The starting design is a nanobody (VHH) modelled against a LysR-family transcriptional regulator from an unclassified Halomonas, possibly just one domain of that protein. All structures and outcomes here are computed, and none has been checked by experiment.

Target: MTNIPTDLLRTFVTIKDLGGFTSAGELLGRSQPAISLQVKKLEEILNTKIFLRGSSLELTEDGEYLYESARNMLEINDQIIAKVKGDNVSGKVRLGIPNDFELAFLPKALRKLSRVYPNIIVEVD

Starting design: QVQLVESGGALVQPGGSLRLSCAASGFISDKAVLRWYRQAPGKEREWVAGMILARDFASYEDSVKGRFTISRDDARNTVYLQMNSLKPEDTAVYYCNVYDKKEYWGQGTQVTVSS

Predicted structure:
């Protein structure tokens, strides 16, 4: 069974979001060599390249799939952390769910969220 | 679904300023990532600026840092790129990009900096 550390996923997503390794390091509080090492580890775990070679930060086909999927995973991760750390907040949360396959991972997290914070309205697309 | 329409591209002289607008139709959540890209003739498209709404964090490509500012007007559902101290090297088609569950692109607006 292979696990992908979520910090590696966050580093990858942040590089794409902010257009570079340096910008990602600024947000994440890590040096550029540390950021580069995290990308290397992620590629080793997945045995594939996620960035195309060249001057741009274009993603490979595997990288495009990973970017979309990793954002969904990180969103769930962040919601769990916010709930468990006792954030007693009411409000509206909107979730994007791409297909029924990914719904198998969300229902458990959503049930926990609703139980501890009954005043949060969750809107699922 | 979201449709993006850029405007504000023009011919300006070096040292001038422009403000690009990207009007969005459709819902953009507070978790969206807003970006501007540009593509000069004969070059690959490059990232220029980005904003992660959930973090209230903006970042810029080195050559535009201090000259360009990305911002959003929530009420008008519009993304802006304020471009100051324009140089001939800034000549390109500028594209608005939004990621919110999936990636959306505008059609681009031409900026030409020439004397």
């Amino acid at each position: 069974m292979t696990n992908i550390p979520t910090d590696l996923l966050r580093t990858f997503v942040t590089i794409k979001d902010l257009g570079g390794f340096t910008s990602a390091g600024e947000l994440l509080g890590r040096s550029q060599p540390a950021i580069s090492l995290q990308v290397k580890k992620l590629e080793e775990i997945l045995n594939t390249k996620i960035f195309l070679r060249g001057s741009s930060l274009e993603l490979t086909e595997d990288g495009e799939y990973l970017y979309e999927s990793a954002r969904n995973m990180l969103e769930i991760n962040d919601q769990i952390i916010a709930k468990v750390k006792g954030d007693n907040v009411s409000g509206k949360v909107r979730l994007g769910i791409p297909n029924d396959f990914e719904l198998a991972f969300l229902p458990k997290a959503l049930r926990k969220l609703s139980r501890v914070y009954p005043n949060i309205i969750v809107e699922v697309d | 679904q979201v449709q993006l329409v850029e405007s504000g591209g023009a011919l300006v002289q070096p040292g001038g300023s422009l403000r690009l607008s990207c009007a969005a139709s459709g819902f953009i959540s507070d978790k969206a990532v807003l970006r501007w890209y540009r593509q000069a003739p004969g070059k690959e498209r490059e990232w220029v600026a980005g904003m992660i709404l959930a973090r209230d964090f903006a970042s810029y490509e080195d050559s535009v840092k201090g000259r360009f500012t990305i911002s959003r007007d929530d009420a008008r559902n519009t993304v802006y790129l304020q471009m100051n101290s324009l140089k001939p090297e800034d000549t390109a088609v500028y594209y608005c990009n939004v990621y919110d569950k999936k990636e959306y692109w505008g059609q681009g607006t031409q900026v030409t900096v020439s004397s």

Numbering is sequential along each chain, with no antibody scheme. The binder sits on a largely helical surface. In CDR1, its Val33 and Arg35 meet target Asp17, while Lys31 reaches target Arg71 and Glu75. Framework Trp47 and CDR2 residues Ile52 and Phe57 gather around target Leu18, and CDR3 Tyr99 lies against target Tyr67 and Arg71. Framework Lys65 forms a salt bridge with target Glu26.

Each mutant is made from the template, the best design so far, and compared with it.

## Mutant 1

In CDR2, Arg55 sits near the like-charged target Arg10, and Ser59 hydrogen-bonds to target Ser23. What does p.Arg55Glu + p.Ser59Trp do?

Result: The mutant is strongly disfavored by the calculation, which finds no reliable pose. Glutamate should relieve the repulsion, so suspicion falls on the bulky tryptophan, though neither mutation is tested alone.

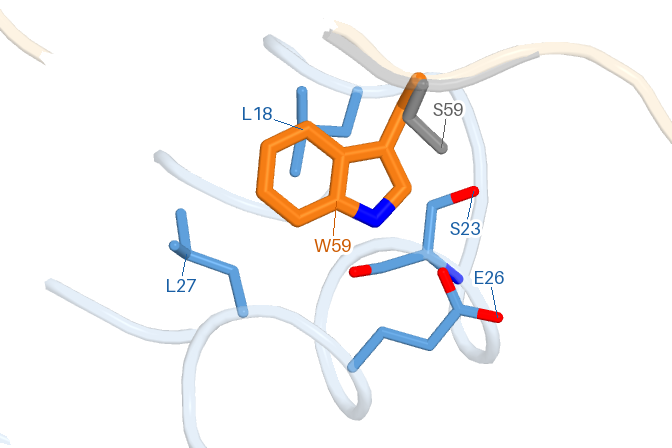
Binder p.Ser59Trp laid onto the template's pose near target Leu18, Ser23, Glu26 and Leu27, with the old side chain gray, the new one orange and target residues blue. In every panel, a dashed line is a polar contact in that particular model; the text goes by what most predictions agree on, which may be fewer bonds.

## Mutant 2

CDR1 Phe27 has no steady target contact, while CDR2 Phe57 rests on target Leu18 and Leu27. How does p.Phe27His + p.Phe57Trp compare?

Result: Predicted affinity is essentially unchanged, and the template stays. His27 also makes no lasting contact, and Trp57 keeps Leu27 but loses Leu18. A larger ring seems tolerable here.

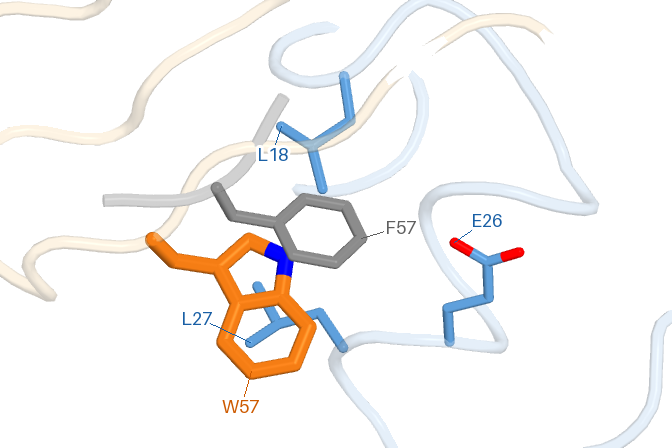
Binder p.Phe57Trp with target Leu18, Glu26 and Leu27.

## Mutant 3

Ser59 bonds to target Ser23, and CDR3 Glu103 lies near the similarly negative target Glu64. What follows from p.Ser59Trp + p.Glu103Trp?

Result: Predicted affinity is lower, and the pose is uncertain. Both mutants containing Trp59 lose ground despite removing a charge repulsion, which suggests limited room at position 59.

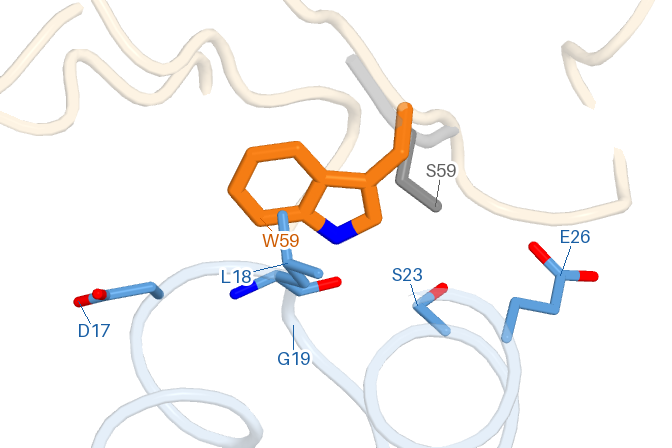
Binder p.Ser59Trp laid onto the template's pose, with target Asp17, Leu18, Gly19, Ser23 and Glu26.

## Mutant 4

Phe57 covers target Leu18 and Leu27, and Glu103 neighbors target Glu64. What is the effect of p.Phe57Leu + p.Glu103Asp?

Result: The calculation heavily disfavors the pair and cannot place the binder confidently. Leucine may be too small to replace the ring, while aspartate retains the negative charge. Either could contribute.

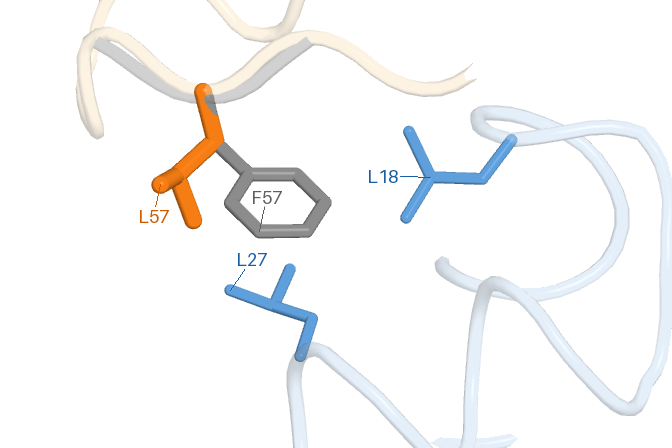
Binder p.Phe57Leu laid onto the template's pose, beside target Leu18 and Leu27.

## Mutant 5

Arg35 forms a salt bridge with target Asp17 and a hydrogen bond with target Tyr67, while Phe57 lies on the target leucines. How does p.Arg35His + p.Phe57Leu fare?

Result: Predicted affinity is far lower, with no dependable pose. Short, mostly neutral histidine is probably a poor partner for Asp17, but Leu57 clouds the attribution.

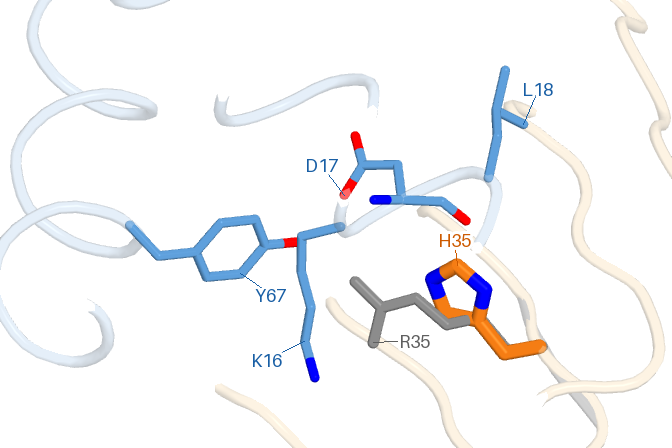
Binder p.Arg35His laid onto the template's pose, with target Lys16, Asp17, Leu18 and Tyr67.

## Mutant 6

Phe57 touches target Leu18 and Leu27, and nearby Ser59 bonds to target Ser23. What happens with p.Phe57Tyr + p.Ser59Ala?

Result: This mutant is favored by the calculation and becomes the template. Tyr57 holds on to both leucines, and Ala59 trades the hydrogen bond for contact with Leu18. Fuller nonpolar cover of that leucine may explain the pair's gain.

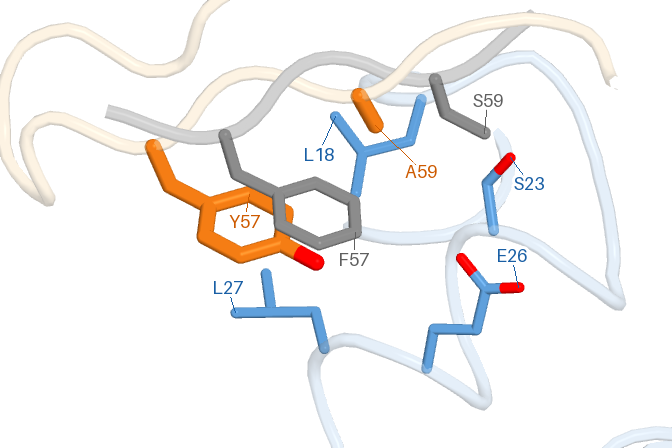
Binder p.Phe57Tyr + p.Ser59Ala with target Leu18, Ser23, Glu26 and Leu27.

## Mutant 7

In this template, Arg55 touches target Leu27 and remains near target Arg10. Tyr99 lies against target Tyr67 and Arg71. Where does p.Arg55Tyr + p.Tyr99Glu land?

Result: Predicted affinity stays about level, so neither mutation is kept. Tyr55 retains Leu27 and hydrogen-bonds to Arg10, while Glu99 touches Tyr67 but loses Arg71. A gain at one site may offset a loss at the other.

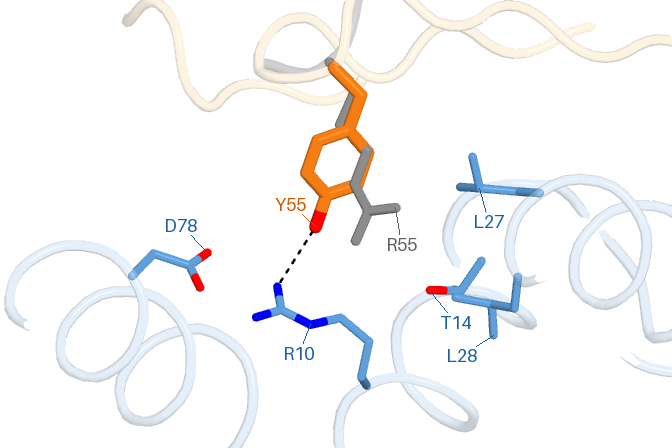
Binder p.Arg55Tyr with target Arg10, Thr14, Leu27, Leu28 and Asp78.

## Mutant 8

Lys31 makes a backbone hydrogen bond to target Arg71 and lies against target Glu75, forming a salt bridge with it. Tyr57 covers target Leu18 and Leu27. What does p.Lys31Arg + p.Tyr57Arg bring?

Result: The calculation disfavors it. Arg31 still touches Glu75 but lacks the hydrogen bond and salt bridge, and Arg57 keeps only Leu27. A charged side chain plausibly suits the leucine patch less well than a ring, although both positions lose contacts.

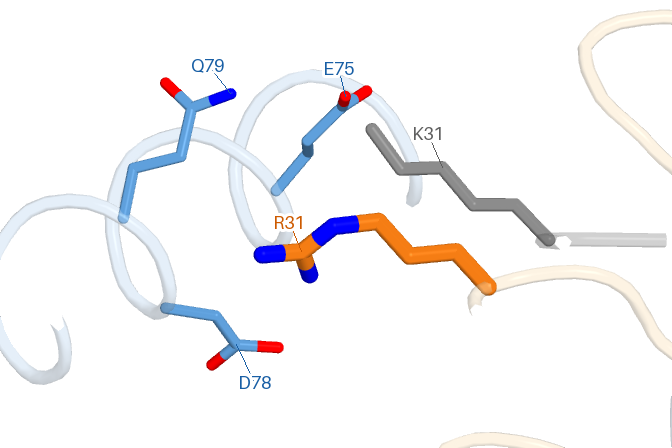
Binder p.Lys31Arg with target Glu75, Asp78 and Gln79.

## Mutant 9

Arg55 lies on target Leu27 near target Arg10, and Tyr99 meets target Tyr67 and Arg71. How does p.Arg55Ile + p.Tyr99Gln compare?

Result: Predicted affinity is higher, and both mutations enter the template. Ile55 keeps Leu27 without bringing a positive charge toward Arg10. Gln99 preserves the contacts with Tyr67 and Arg71. Relief of repulsion with no loss of packing is a likely explanation.

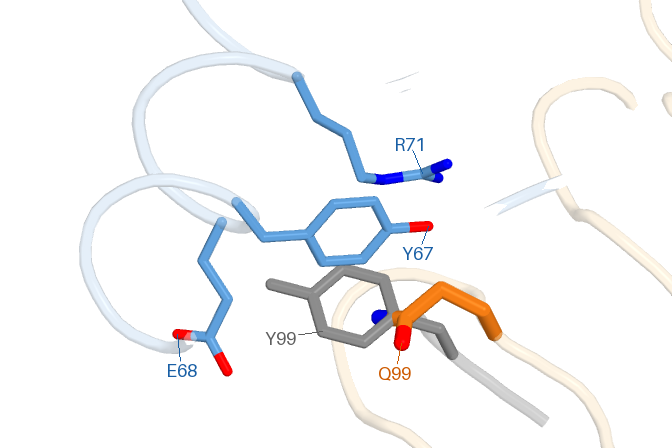
Binder p.Tyr99Gln with target Tyr67, Glu68 and Arg71.

## Mutant 10

CDR2 Gly50 only grazes target Leu18, while Tyr57 rests on it and on target Leu27. What comes of p.Gly50Met + p.Tyr57Arg?

Result: Predicted affinity drops sharply, and no convincing pose emerges. Arg57 again accompanies a decline, and methionine may add crowding where glycine has no side chain.

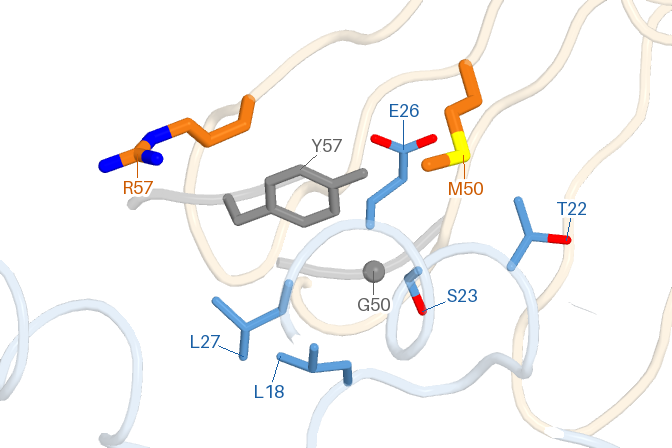
Binder p.Gly50Met + p.Tyr57Arg with target Leu18, Thr22, Ser23, Glu26 and Leu27.

## Mutant 11

In CDR1, Asp30 has no consistent target partner, and Val33 sits against target Asp17. What does p.Asp30Gln + p.Val33Asp do?

Result: The pair is strongly disfavored by the calculation and has no trustworthy pose. Asp33 would put a negative charge beside Asp17, making it the likelier cause.

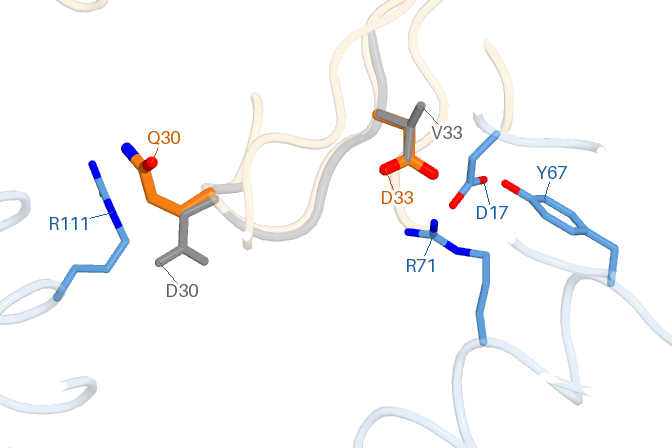
Binder p.Asp30Gln + p.Val33Asp laid onto the template's pose, with target Asp17, Tyr67, Arg71 and Arg111.

## Mutant 12

Lys31 touches target Glu75 and bonds through its backbone to target Arg71. CDR2 Ala54 just brushes target Arg115. How does p.Lys31Arg + p.Ala54Tyr fare?

Result: The calculation favors this mutant, making it the template. Arg31 keeps those contacts and adds a salt bridge with target Asp78, though it approaches the positive target Arg10. Tyr54 hydrogen-bonds to Arg10 and makes a backbone hydrogen bond with Arg115. These new polar links probably drive the gain. Arg31 also appears in the disfavored mutant 8, so its value may depend on the accompanying residues.

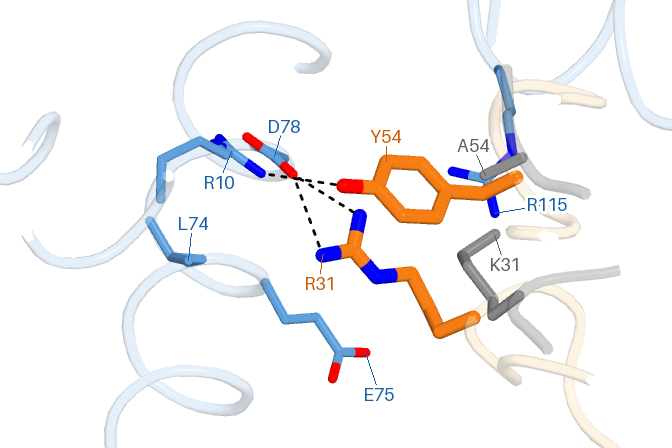
Binder p.Lys31Arg + p.Ala54Tyr with target Arg10, Leu74, Glu75, Asp78 and Arg115.

## Mutant 13

Arg31 engages target Arg71, Glu75 and Asp78, and Gly50 lightly touches target Leu18. What follows from p.Arg31Phe + p.Gly50Gln?

Result: Predicted affinity is much lower, and the binder's placement is unresolved. Phenylalanine cannot form the Asp78 salt bridge, and glutamine, like methionine, may be too large for position 50.

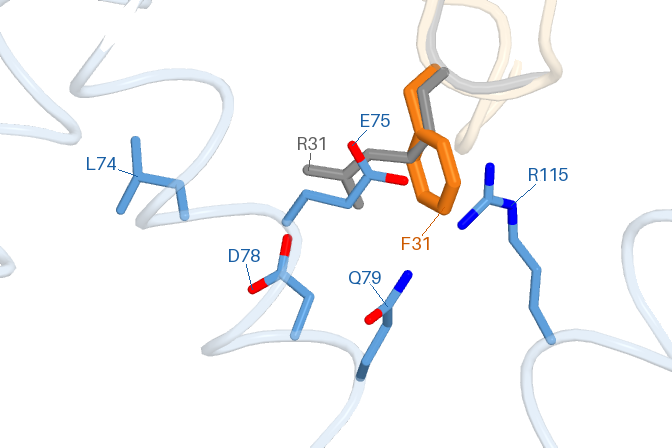
Binder p.Arg31Phe laid onto the template's pose, with target Leu74, Glu75, Asp78, Gln79 and Arg115.

## Mutant 14

Arg35 now bonds to both the side chain and backbone of target Asp17, as well as to target Tyr67. Tyr54 links to target Arg10 and Arg115. What is the effect of p.Arg35Tyr + p.Tyr54Arg?

Result: The mutant is heavily disfavored by the calculation, with no settled pose. It removes the charge that pairs with Asp17 and places a positive one among target arginines. Both changes could be costly.

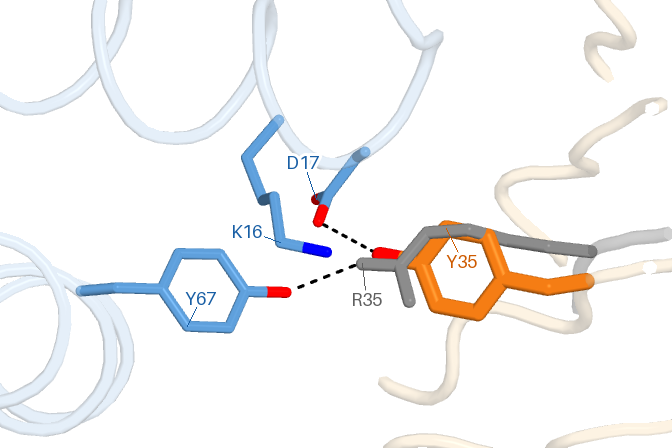
Binder p.Arg35Tyr with target Lys16, Asp17 and Tyr67.

## Mutant 15

With Arg35 bonded to target Asp17 and Tyr67, and Tyr54 to target Arg10 and Arg115, how does p.Arg35Gly + p.Tyr54His compare?

Result: Predicted affinity falls steeply, and no pose is reliable. Glycine gives up all of arginine's side-chain bonds, and histidine may be too short to reach Arg10.

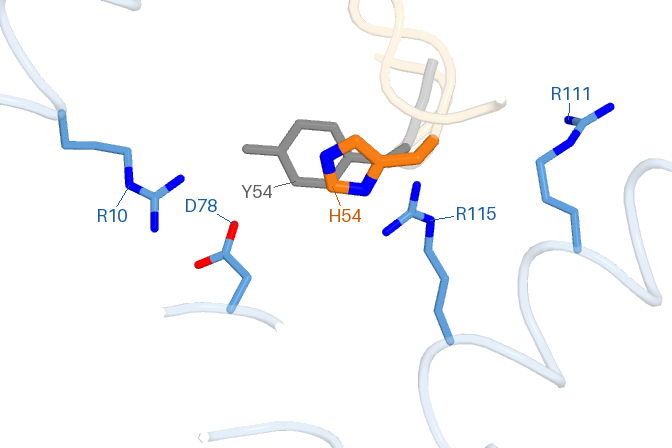
Binder p.Tyr54His laid onto the template's pose, with target Arg10, Asp78, Arg111 and Arg115.

## Mutant 16

CDR1 Ala32 makes only glancing contact with target Arg71, while Arg35 holds target Asp17 and Tyr67. What happens with p.Ala32Trp + p.Arg35His?

Result: The calculation strongly disfavors the pair and yields no credible pose. Tryptophan may crowd the loop, but every mutant lacking Arg35 shows a large decline, pointing to its bonds with Asp17 as central.

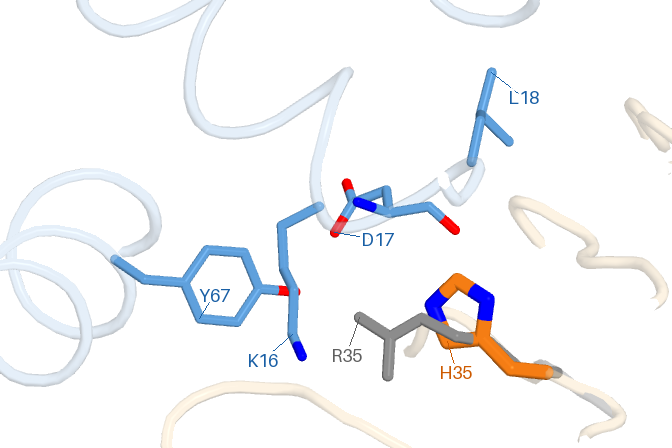
Binder p.Arg35His laid onto the template's pose, with target Lys16, Asp17, Leu18 and Tyr67.

## Mutant 17

Arg31 meets target Arg71, Glu75 and Asp78 and lies near target Arg10. Gly50 skims target Leu18. Where does p.Arg31Ser + p.Gly50Ser land?

Result: Predicted affinity is lower, so the template stands. Ser31 keeps only the backbone bond to Arg71. Ser50 touches Leu18 and hydrogen-bonds to the backbone of target Asp17. Elsewhere, binder Asp30 gains contact with target Arg115, and binder Ile52 loses Asp17. The lost Glu75 and Asp78 contacts probably outweigh the additions.

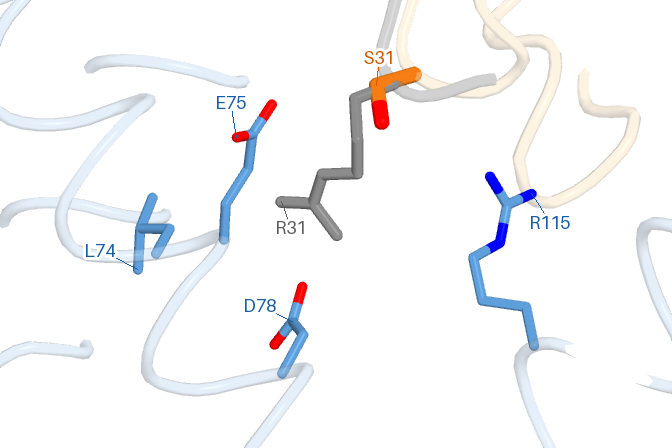
Binder p.Arg31Ser with target Leu74, Glu75, Asp78 and Arg115.

## The final design

The best design is mutant 12, which carries p.Lys31Arg + p.Ala54Tyr + p.Arg55Ile + p.Phe57Tyr + p.Ser59Ala + p.Tyr99Gln. Its predicted affinity is far higher than that of the starting design, and confidence in its modelled interface is moderate.

Final design: QVQLVESGGALVQPGGSLRLSCAASGFISDRAVLRWYRQAPGKEREWVAGMILYIDYAAYEDSVKGRFTISRDDARNTVYLQMNSLKPEDTAVYYCNVQDKKEYWGQGTQVTVSS

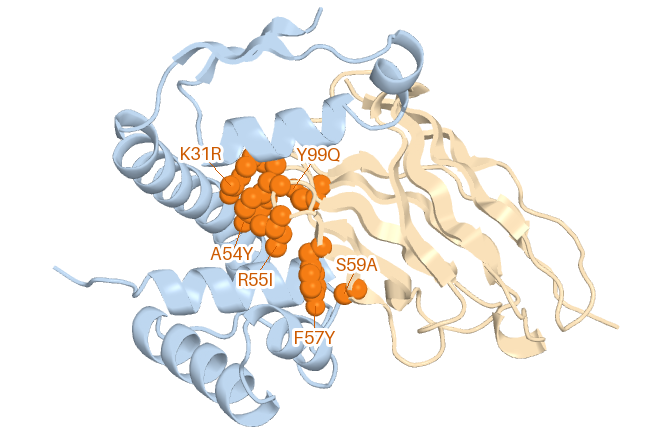
The whole final complex, with the target pale blue, the binder pale orange and the side chains that differ from the start as orange spheres.

## What the target wants

Because the mutations come in pairs, preferences at individual positions are inferences. The predictions favor binder Arg35 paired with target Asp17 and Tyr67, with nonpolar Val33 alongside. Over target Leu18 and Leu27 they favor a largely hydrophobic cover: binder Trp47 and Ile52, an aromatic ring at 57, isoleucine at 55 and small residues at 50 and 59.

Further polar contacts come from a long, positive side chain at binder position 31, facing target Glu75 and Asp78, and from tyrosine at 54, reaching target Arg10 and Arg115. Glutamine at 99 suffices to meet target Tyr67 and Arg71. The final model also has salt bridges from binder Asp56, Lys65 and Asp74 to target Lys108, Glu26 and Arg111, respectively, though no mutant tests them.

On the binder, the predictions argue against replacing Arg35, putting an acid at 33, adding bulk at 50 or 59, using leucine or arginine at 57, removing the charge at 31, or placing positive charge at 54 or 55 near target Arg10.